The target is the C-terminal specificity domain-containing protein of the bacterial Type ISP restriction-modification enzyme LLaBIII: MAALIWMHTLAIGYSPDYLEENADGIRENFPRIPLPNSKDLLISSANLGRKVSLLLDTETKVECVTTGTIHPNLRCIAVTSRVDGGKLNPDKDLALTARWGFAGKEGVTMPGKGRIQERAYNSQELQVVSDLDQALLGATTRDIYLNEVAYWKNIPERVWDYMIGGYQVIKKWLSYREEPLLGRPLKREEVQEVSHMARRIAAILILEPELNENYELVKQATYNWSSPSS

The starting design is an 86-residue minibinder: SEEEERELREMAITLGAMYVYLQRAPDDEELFEEKKDLFFEILDELEERGGVDDEEAEEIREAYRRLARRFRRAAREVEREARRRR

Backbone model:
């Protein structure tokens, strides 16, 4: 019972409609999460919560998102690329120097604006990203530069703008790793981690209609804490 | 009892609400540490009263540890940068 409720709260907490409707309660540290009055609805909600939990857990690989045969609409996201079209040279191309972070006062890292090329999706991307996917990921995409030579190709608008903990997830990760701050280039694994973060976020965004639908169903069938009427 | 079941459900929702809040709140180690004690008090009581089994309780603890590593990592990066300035 409690573990189902635990996963259910994660499904509700990642519903964009819930977050918008309940912003004040969340800010006050007393968020109200509706509990469904049906076990079947609780189980279906908890299953969505487990999907979200797996996507959020950066220490666990997710089949078809970060490992295995990656879904084509995700595989085209955050593709490591060179400006000249060749392959990245891991010995020379991995220093993060596109102005993502700076040293501030008292050891505080200050985020920079970074180098971004906003654009429409190209023809290859449109072959695997459906109209529905574009509605969920954003109307535009962007190339996010690692340095003058290398970039992550195709980080969609809503993936780039995605926030957890009050910060843009990908931008925050980059802001700590500018070469003067980090003292070294990125490792190949760290460059791949950006691709994985982008694909996890895209998967969450694609799940959002189901999360909103679940929230709506739960609101209509909420457990009544104060006054059960027979 | 029906009252006991209601209390267990309320405890479980409170844990979930705290987890969602901490995932989405700004990085604030003082706030995180303040909520840590309450989180584990509730989880321990839930476990003692049979609201979760051992496997479920361990899953919840591991979720929290992953979240805690997020805050600890950010703090270490700030301190490392400060040492380079001395």
């Amino acid at each position: 019972m409690a573990a189902l409720i635990w996963m259910h709260t994660l499904a509700i907490g990642y519903s964009p409609d819930y977050l918008e409707e309940n912003a004040d309660g969340i800010r006050e540290n007393f968020p109200r999460i509706p509990l469904p009055n049906s076990k079947d609805l609780l189980i279906s909600s908890a299953n969505l919560g487990r999907k979200v939990s797996l996507l959020l857990d950066t220490e666990t690989k997710v089949e078809c998102v970060t490992t295995g045969t990656i879904h084509p609409n995700l595989r085209c996201i955050a593709v490591t690329s060179r400006v000249d079209g060749g392959k990245l040279n891991p010995d020379k191309d991995l220093a993060l120097t596109a102005r993502w972070g700076f040293a501030g006062k008292e050891g505080v890292t200050m985020p920079g604006k970074g180098r971004i090329q906003e654009r429409a999706y190209n023809s290859q991307e449109l072959q695997v990203v459906s109209d529905l996917d574009q509605a969920l990921l954003g109307a535009t995409t962007r190339d996010i530069y690692l340095n003058e030579v290398a970039y992550w190709k195709n980080i969609p608008e809503r993936v780039w703008d995605y926030m957890i903990g009050g910060y843009q997830v990908i931008k925050k990760w980059l802001s700590y790793r500018e070469e003067p701050l980090l003292g070294r280039p990125l490792k190949r694994e760290e460059v791949q981690e950006v691709s994985h973060m982008a694909r996890r976020i895209a998967a969450i965004l694609i799940l959002e209609p189901e999360l909103n639908e679940n929230y709506e169903l739960v609101k209509q069938a909420t457990y009544n804490w104060s006054s059960p009427s027979s | 009892s029906e009252e006991e079941e209601r209390e267990l459900r309320e405890m479980a929702i409170t844990l979930g609400a705290m987890y969602v809040y901490l995932q989405r709140a700004p990085d604030d180690e003082e706030l995180f540490e303040e909520k840590k004690d309450l989180f584990f008090e509730i989880l321990d009581e839930l476990e003692e009263r049979g609201g979760v089994d051992d496997e479920e309780a361990e899953e919840i603890r591991e979720a929290y540890r992953r979240l805690a590593r997020r805050f600890r990592r950010a703090a270490r990066e700030v301190e490392r940068e400060a040492r380079r300035r001395r």

The site combines nonpolar and aromatic target residues, including Ile5, Trp6, Leu10, Leu35 and Trp225, with charged ones such as Asp57, Glu59 and Arg177. The binder's first helix meets much of the nonpolar surface, its second contributes a little packing, and its third supplies salt bridges.

Every structure and binding outcome here comes from computation rather than experiment. Each mutant is made from, and compared with, the best design so far, called the reference.

## Ile13Ser and Glu55Asp

Is Ile13Ser with Glu55Asp harmful or helpful?

Result: Harmful, the prediction suggests. In the first helix, binder Ile13 nestles against target Ile5, Ile33, Leu35 and Trp225, whereas binder Glu55, in the third, has no steady partner. The mutant cannot be placed reliably on the target. A small, polar serine probably fills that greasy patch poorly, although the two replacements are not separated.

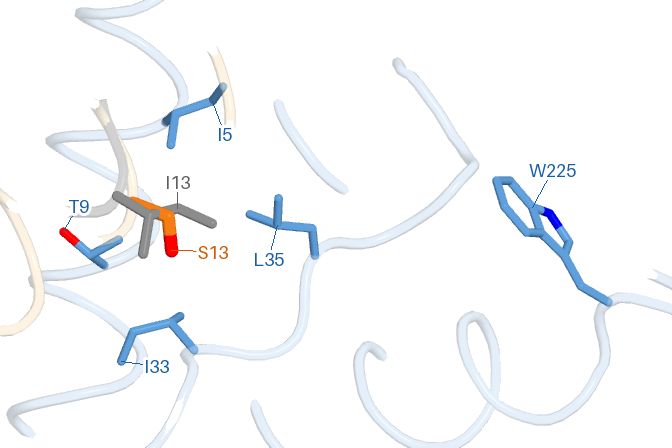
Ile13Ser is shown near target Ile5, Ile33, Leu35 and Trp225, with the old side chain gray, the new one orange and target residues blue. Only one of the repeated predictions is pictured each time, with dashes for its possible hydrogen bonds; the text follows the consensus of the predictions, so the two can differ.

## Arg9Tyr and Ile13Ser

Is the mutant with Arg9Tyr and Ile13Ser a poorer binder than the reference?

Result: Yes, it is predicted to be poorer. Binder Arg9, a helical turn from Ile13, lies against target Ile5 and Leu35. No trustworthy arrangement emerges for the mutant. Serine is again a suspect, but exchanging a flexible cation for a rigid ring may also contribute.

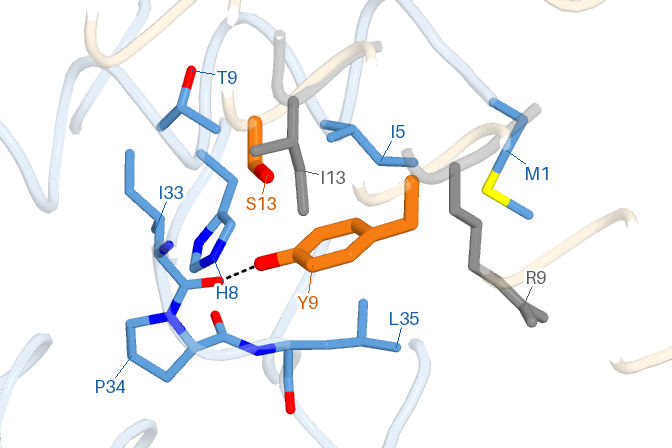
Arg9Tyr and Ile13Ser appear beside target Met1, Ile5, Ile33 and Leu35.

## Gln23Tyr

Does the Gln23Tyr mutant still hold onto the target as well as before?

Result: No, it is expected to hold on far less well. Binder Gln23, late in the first helix, touches and hydrogen-bonds to target Tyr14, while its backbone bonds to that of target Gly165. The mutant's placement is uncertain, leaving its contacts unknown. Perhaps the ring is too bulky for this corner.

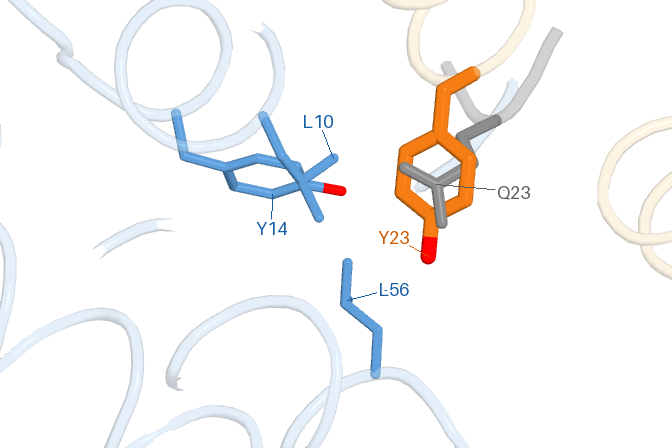
Gln23Tyr is drawn with target Leu10, Tyr14 and Leu56.

## Phe39Leu and Ala82Met

Suppose your budget covers only mutants that improve predicted binding. Does Phe39Leu with Ala82Met qualify?

Result: It doesn't; predicted binding goes down. Binder Phe39 reaches from the second helix to target Trp6, while binder Ala82, near the end of the third, makes no lasting contact. The mutant yields no dependable complex. Lost aromatic packing is a plausible cause, but neither replacement is tested alone.

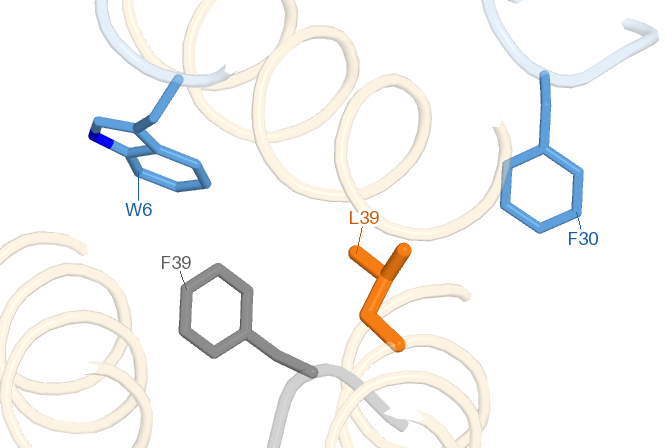
Phe39Leu is shown with target Trp6 and Phe30.

## Arg9Lys

Is Arg9Lys harmful or helpful?

Result: Helpful, according to the prediction. Lysine keeps arginine's contacts with target Ile5 and Leu35 and adds target Met1, Tyr223 and Trp225. The charge is unchanged, so its slimmer tip may simply fit better among these residues. Elsewhere, binder Arg24 and Arg66 gain packing against target Tyr14 and Glu59, respectively, and binder Asp27 leaves target Tyr167. This mutant becomes the reference.

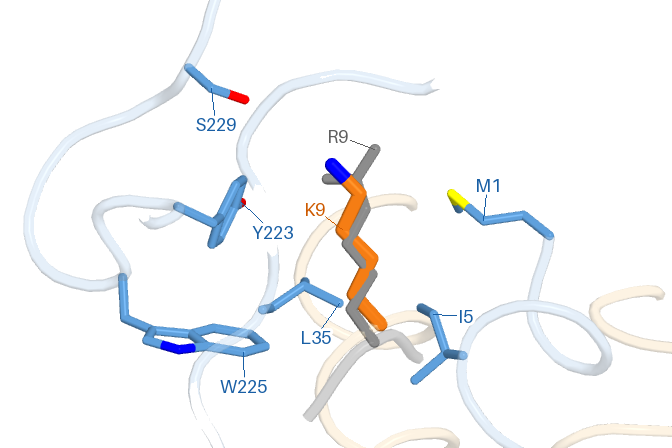
Arg9Lys sits among target Met1, Ile5, Leu35, Tyr223 and Trp225.

## Glu2Asp

Is the Glu2Asp mutant a poorer binder than the reference?

Result: No, it is modelled as about equivalent. At the start of the first helix, binder Glu2 hydrogen-bonds to the backbone of target Ser229, and the shorter aspartate also bonds to that residue. A salt bridge appears between binder Glu77 and target Arg177 without evident benefit. The reference keeps Glu2.

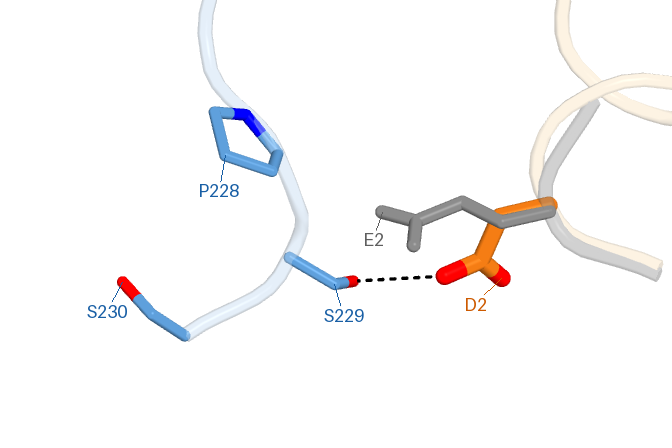
Glu2Asp is drawn beside target Pro228, Ser229 and Ser230.

## Gln23Phe and Arg24Met

With Gln23Phe and Arg24Met, does the binder still hold on as well as before?

Result: No, its computed hold is much weaker. Binder residue 23 trades target Tyr14 for Leu56. Next door, methionine retains arginine's contact with target Leu19 but loses target Tyr14 and the backbone hydrogen bond to Gly165. Binder Leu46 also parts from target Ala2. This end of the first helix seems less well anchored, through either replacement or both.

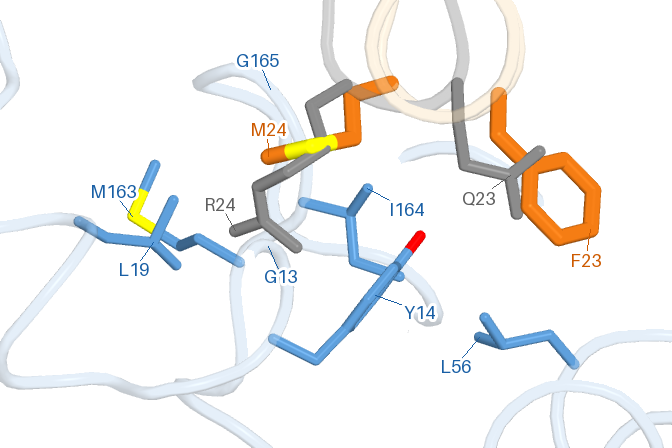
Gln23Phe and Arg24Met appear with target Tyr14, Leu19, Leu56 and Gly165.

## Tyr19Leu

If only gains in predicted binding earn a place in your budget, does Tyr19Leu qualify?

Result: It doesn't; predicted binding falls sharply. Binder Tyr19, in the first helix, spans target Trp6 and Leu10, but leucine reaches only Trp6. Binder Leu15, Leu46 and Glu56 lose their contacts too, while binder Asp27 and Ala63 gain some. The broad ring may help seat the binder in a way leucine cannot.

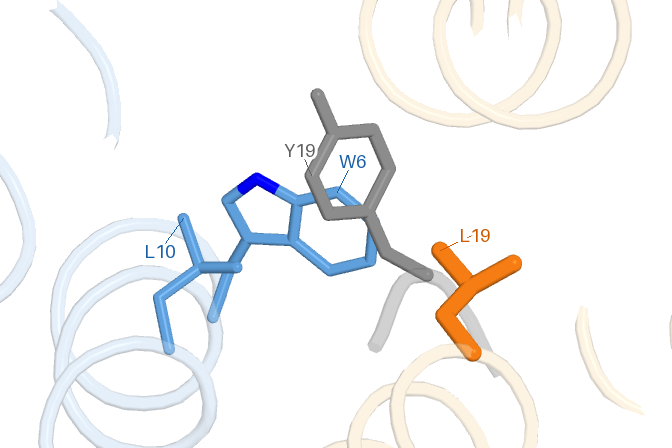
Tyr19Leu is shown against target Trp6 and Leu10.

## Glu77Tyr

Is Glu77Tyr harmful or helpful?

Result: Neither, by the prediction. In this comparison, binder Glu77 in the third helix forms a salt bridge with target Arg184 but also sits near the like-charged target Glu190. Tyrosine instead rests against target Tyr176. Giving up an attraction and a repulsion for some packing may be an even trade. The replacement is not kept.

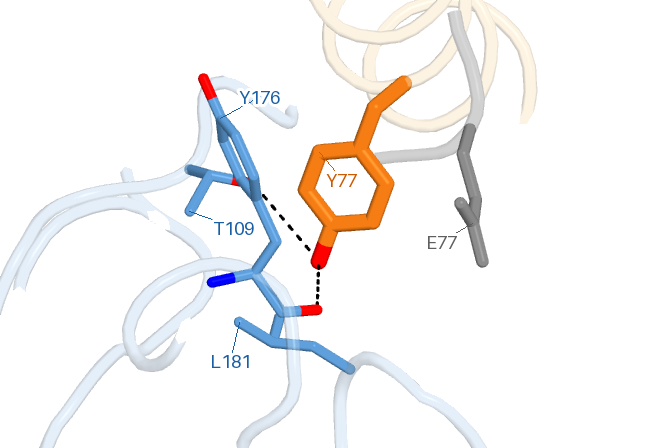
Glu77Tyr is shown near target Thr109, Tyr176 and Leu181, with the old binder overlaid on the new pose.

## Lys9Tyr

Is the Lys9Tyr mutant a poorer binder than the reference?

Result: Yes, it is predicted to be far poorer. Tyrosine still touches target Met1, Ile5, Leu35 and Trp225, but misses Tyr223. Binder Glu10 loses its packing with target Trp225, as does binder Arg66 with target Glu59. Despite its nonpolar neighbours, this position seems to favor flexibility, positive charge or both.

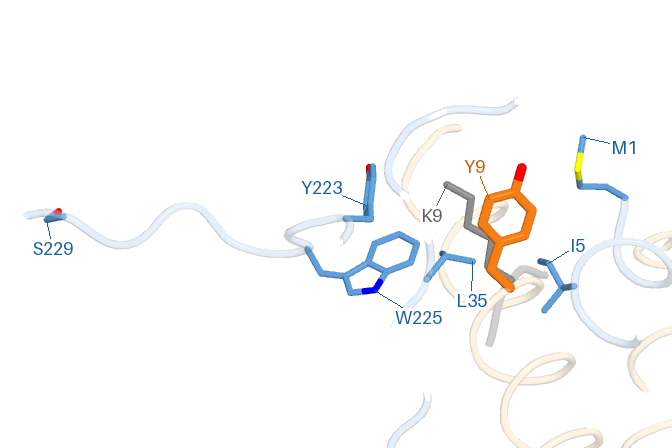
Lys9Tyr is drawn among target Met1, Ile5, Leu35, Tyr223 and Trp225.

## Gln23Leu

Does the Gln23Leu mutant still hold onto the target as well as before?

Result: Yes, and it is predicted to hold on even better. Glutamine lies against target Tyr14, whereas leucine meets target Leu56. Binder Glu77 gains a salt bridge to target Arg177, although binder Ile13 and Tyr19 lose target Ile33 and Leu10, respectively. Phenylalanine also reaches target Leu56 in the earlier double mutant, so that contact is no guarantee. A medium-sized nonpolar side chain probably fits more comfortably than a ring. Gln23Leu joins Arg9Lys in the reference.

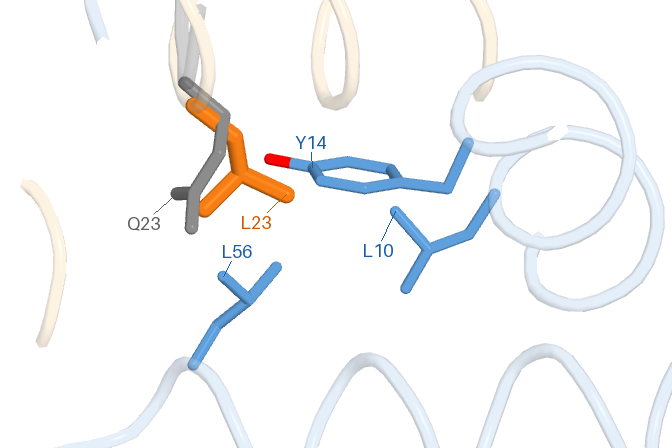
Gln23Leu appears beside target Leu10, Tyr14 and Leu56.

## Lys9Phe and Glu10Trp

You can afford only mutants with better predicted binding. Does Lys9Phe with Glu10Trp qualify?

Result: It doesn't; computed binding drops steeply. In the reference, both binder residues touch target Trp225, and the lysine also meets target Ile5, Leu35 and Tyr223. The mutant has no convincing position on the target. Adjacent rings may crowd this patch, which would agree with Lys9Tyr, but their effects cannot be separated.

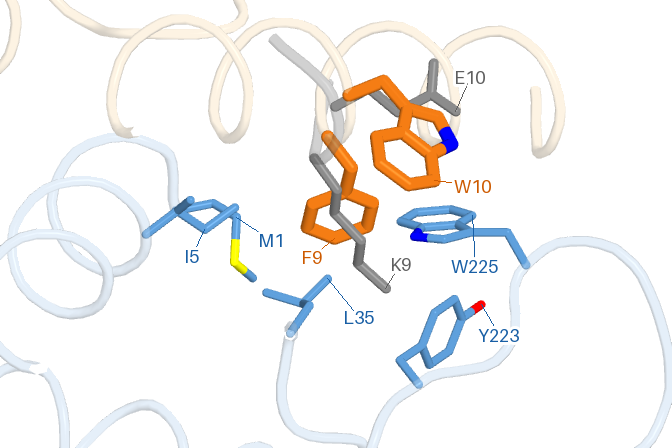
Lys9Phe and Glu10Trp are shown with target Ile5, Leu35, Tyr223 and Trp225.

## Glu59Met and Ile60Trp

Is the binder's Glu59Met with Ile60Trp harmful or helpful?

Result: Very harmful, the model suggests. In the third helix, binder Glu59 only grazes target Arg50, and methionine finds no steady partner. Binder residue 60 touches target Trp6 as either isoleucine or tryptophan. Contacts are even gained elsewhere, including a salt bridge from binder Arg66 to the target's own Glu59, so the contacts do not explain the decline.

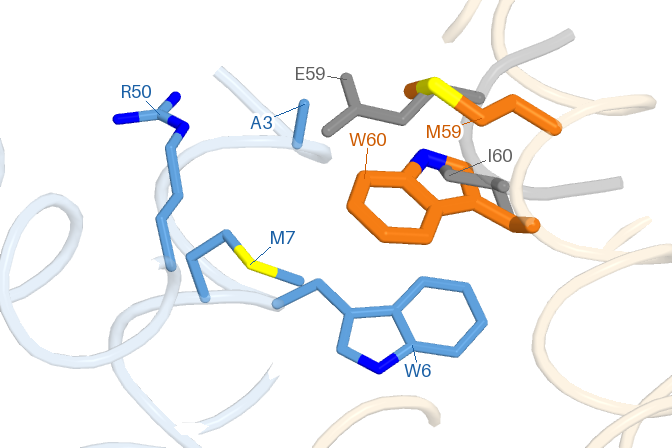
Glu59Met and Ile60Trp appear near target Ala3, Trp6, Met7 and Arg50.

## Ile60Tyr

Is the Ile60Tyr mutant a poorer binder than the reference?

Result: Yes, a much poorer one in the prediction. Tyrosine keeps the contact with target Trp6, adds target Ala2 and hydrogen-bonds to that alanine's backbone. Binder Leu15 loses target Trp6, while binder Ile13, Ala17 and Tyr19 gain contacts. These changes offer no clear cause, but both mutants with a ring at position 60 fare badly, suggesting that compact isoleucine suits the space better.

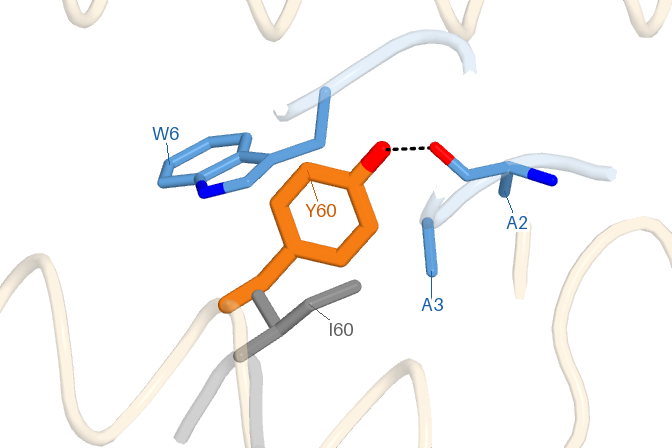
Ile60Tyr is drawn with target Ala2, Ala3 and Trp6.

## Tyr21Phe and Val52Leu

With Tyr21Phe and Val52Leu, does the binder still hold on as well as before?

Result: Yes, and its modelled hold is even better. Binder Tyr21, in the first helix, rests on target Asn29, whereas phenylalanine only brushes target Arg27 and Glu28. In a binder loop, Val52 scarcely reaches target Ala2, but the longer leucine settles against Ala2 and Ala3. Binder Arg70 gains a hydrogen bond to the backbone of target Leu56, while binder Leu15 and Phe39 leave target Trp6. Leucine's reach is a tempting explanation, but neither replacement is isolated. Both enter the reference.

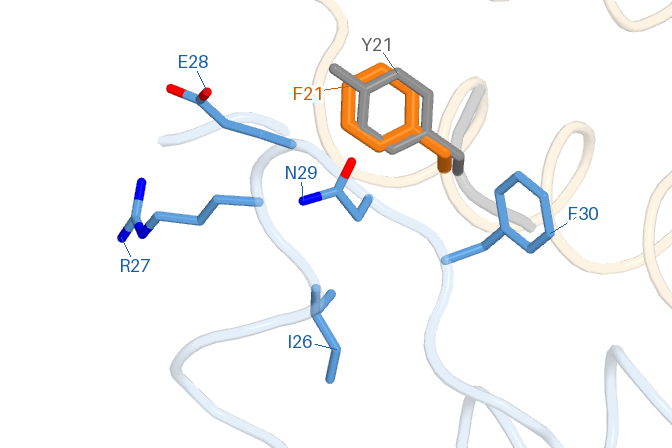
Tyr21Phe is shown near target Arg27, Glu28, Asn29 and Phe30.

## Glu10Arg

On a budget reserved for better predicted binders, does Glu10Arg qualify?

Result: It doesn't; predicted binding is essentially flat. Both side chains lie against target Trp225, and binder Arg6 gains a contact with target Tyr223. Since reversing the charge matters little, the packing probably relies on the hydrocarbon stretch that both residues share. Glu10 stays.

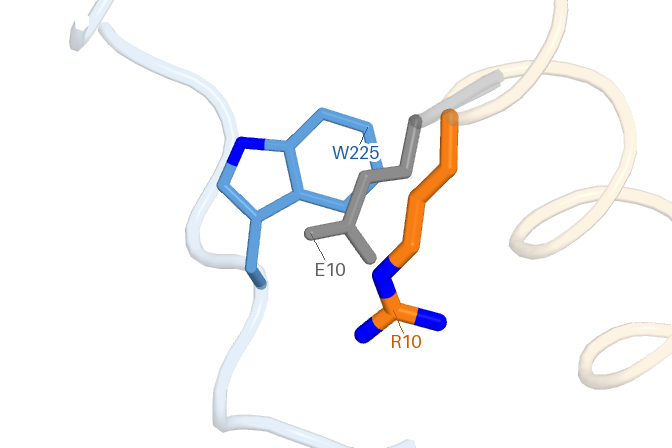
Glu10Arg appears beside target Trp225.

## Lys36Arg

Is Lys36Arg harmful or helpful?

Result: Neither, as far as the prediction can tell. At this position in the binder's second helix, neither side chain makes steady contact with the target, and the positive charge is preserved. The reference is unchanged.

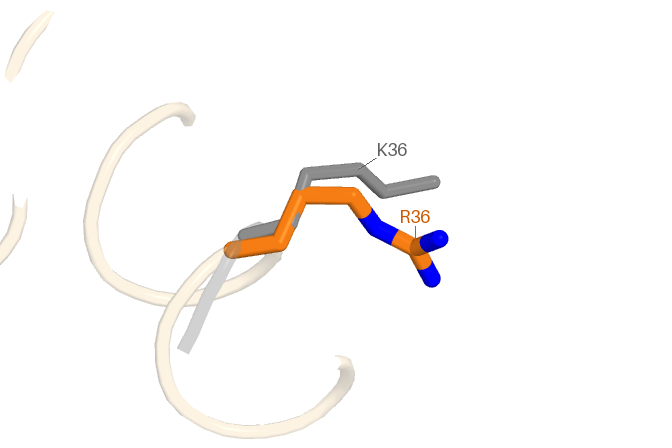
Lys36Arg is shown with no target residue close enough to draw.

## What the predictions favor

The best design overall carries Arg9Lys, Tyr21Phe, Gln23Leu and Val52Leu: SEEEERELKEMAITLGAMYVFLLRAPDDEELFEEKKDLFFEILDELEERGGLDDEEAEEIREAYRRLARRFRRAAREVEREARRRR

It is predicted to bind far better than the starting design, and its interface is modelled with confidence.

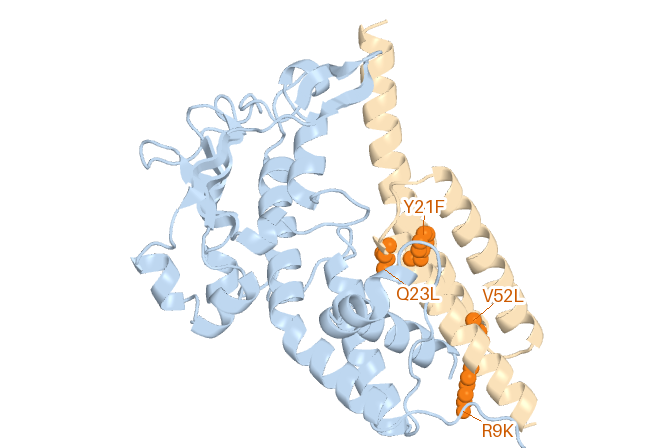
The whole final complex shows the target in pale blue, the binder in pale orange and side chains that differ from the start as orange spheres.

The binder's first helix carries much of the interface. The predictions favor slender lysine at binder position 9 and nonpolar isoleucine at 13, both against target Ile5, Leu35 and Trp225, with tyrosine at binder position 19 against target Trp6. They prefer leucine at binder position 23, although its contact with target Leu56 does not persist in the final model. Binder Arg24 meets target Tyr14 and Gly165 and seems worth keeping, though it, like Ile13, is changed only in double mutants.

Beyond that helix, the predictions favor binder Ile60 beside target Trp6 and, in combination with Phe21, binder Leu52 over target Ala2 and Ala3. Binder Arg66 and Arg69, never replaced, complement the acidic target Asp57 and Glu59. Binder positions 2, 10, 36 and 77 tolerate the single replacements tried.

The predictions discourage aromatic rings at binder positions 9, 23 and 60, shrinking Tyr19 to leucine, and probably serine at position 13. Against this target, they appear to favor side chains of the right size and shape over larger ones that merely touch more.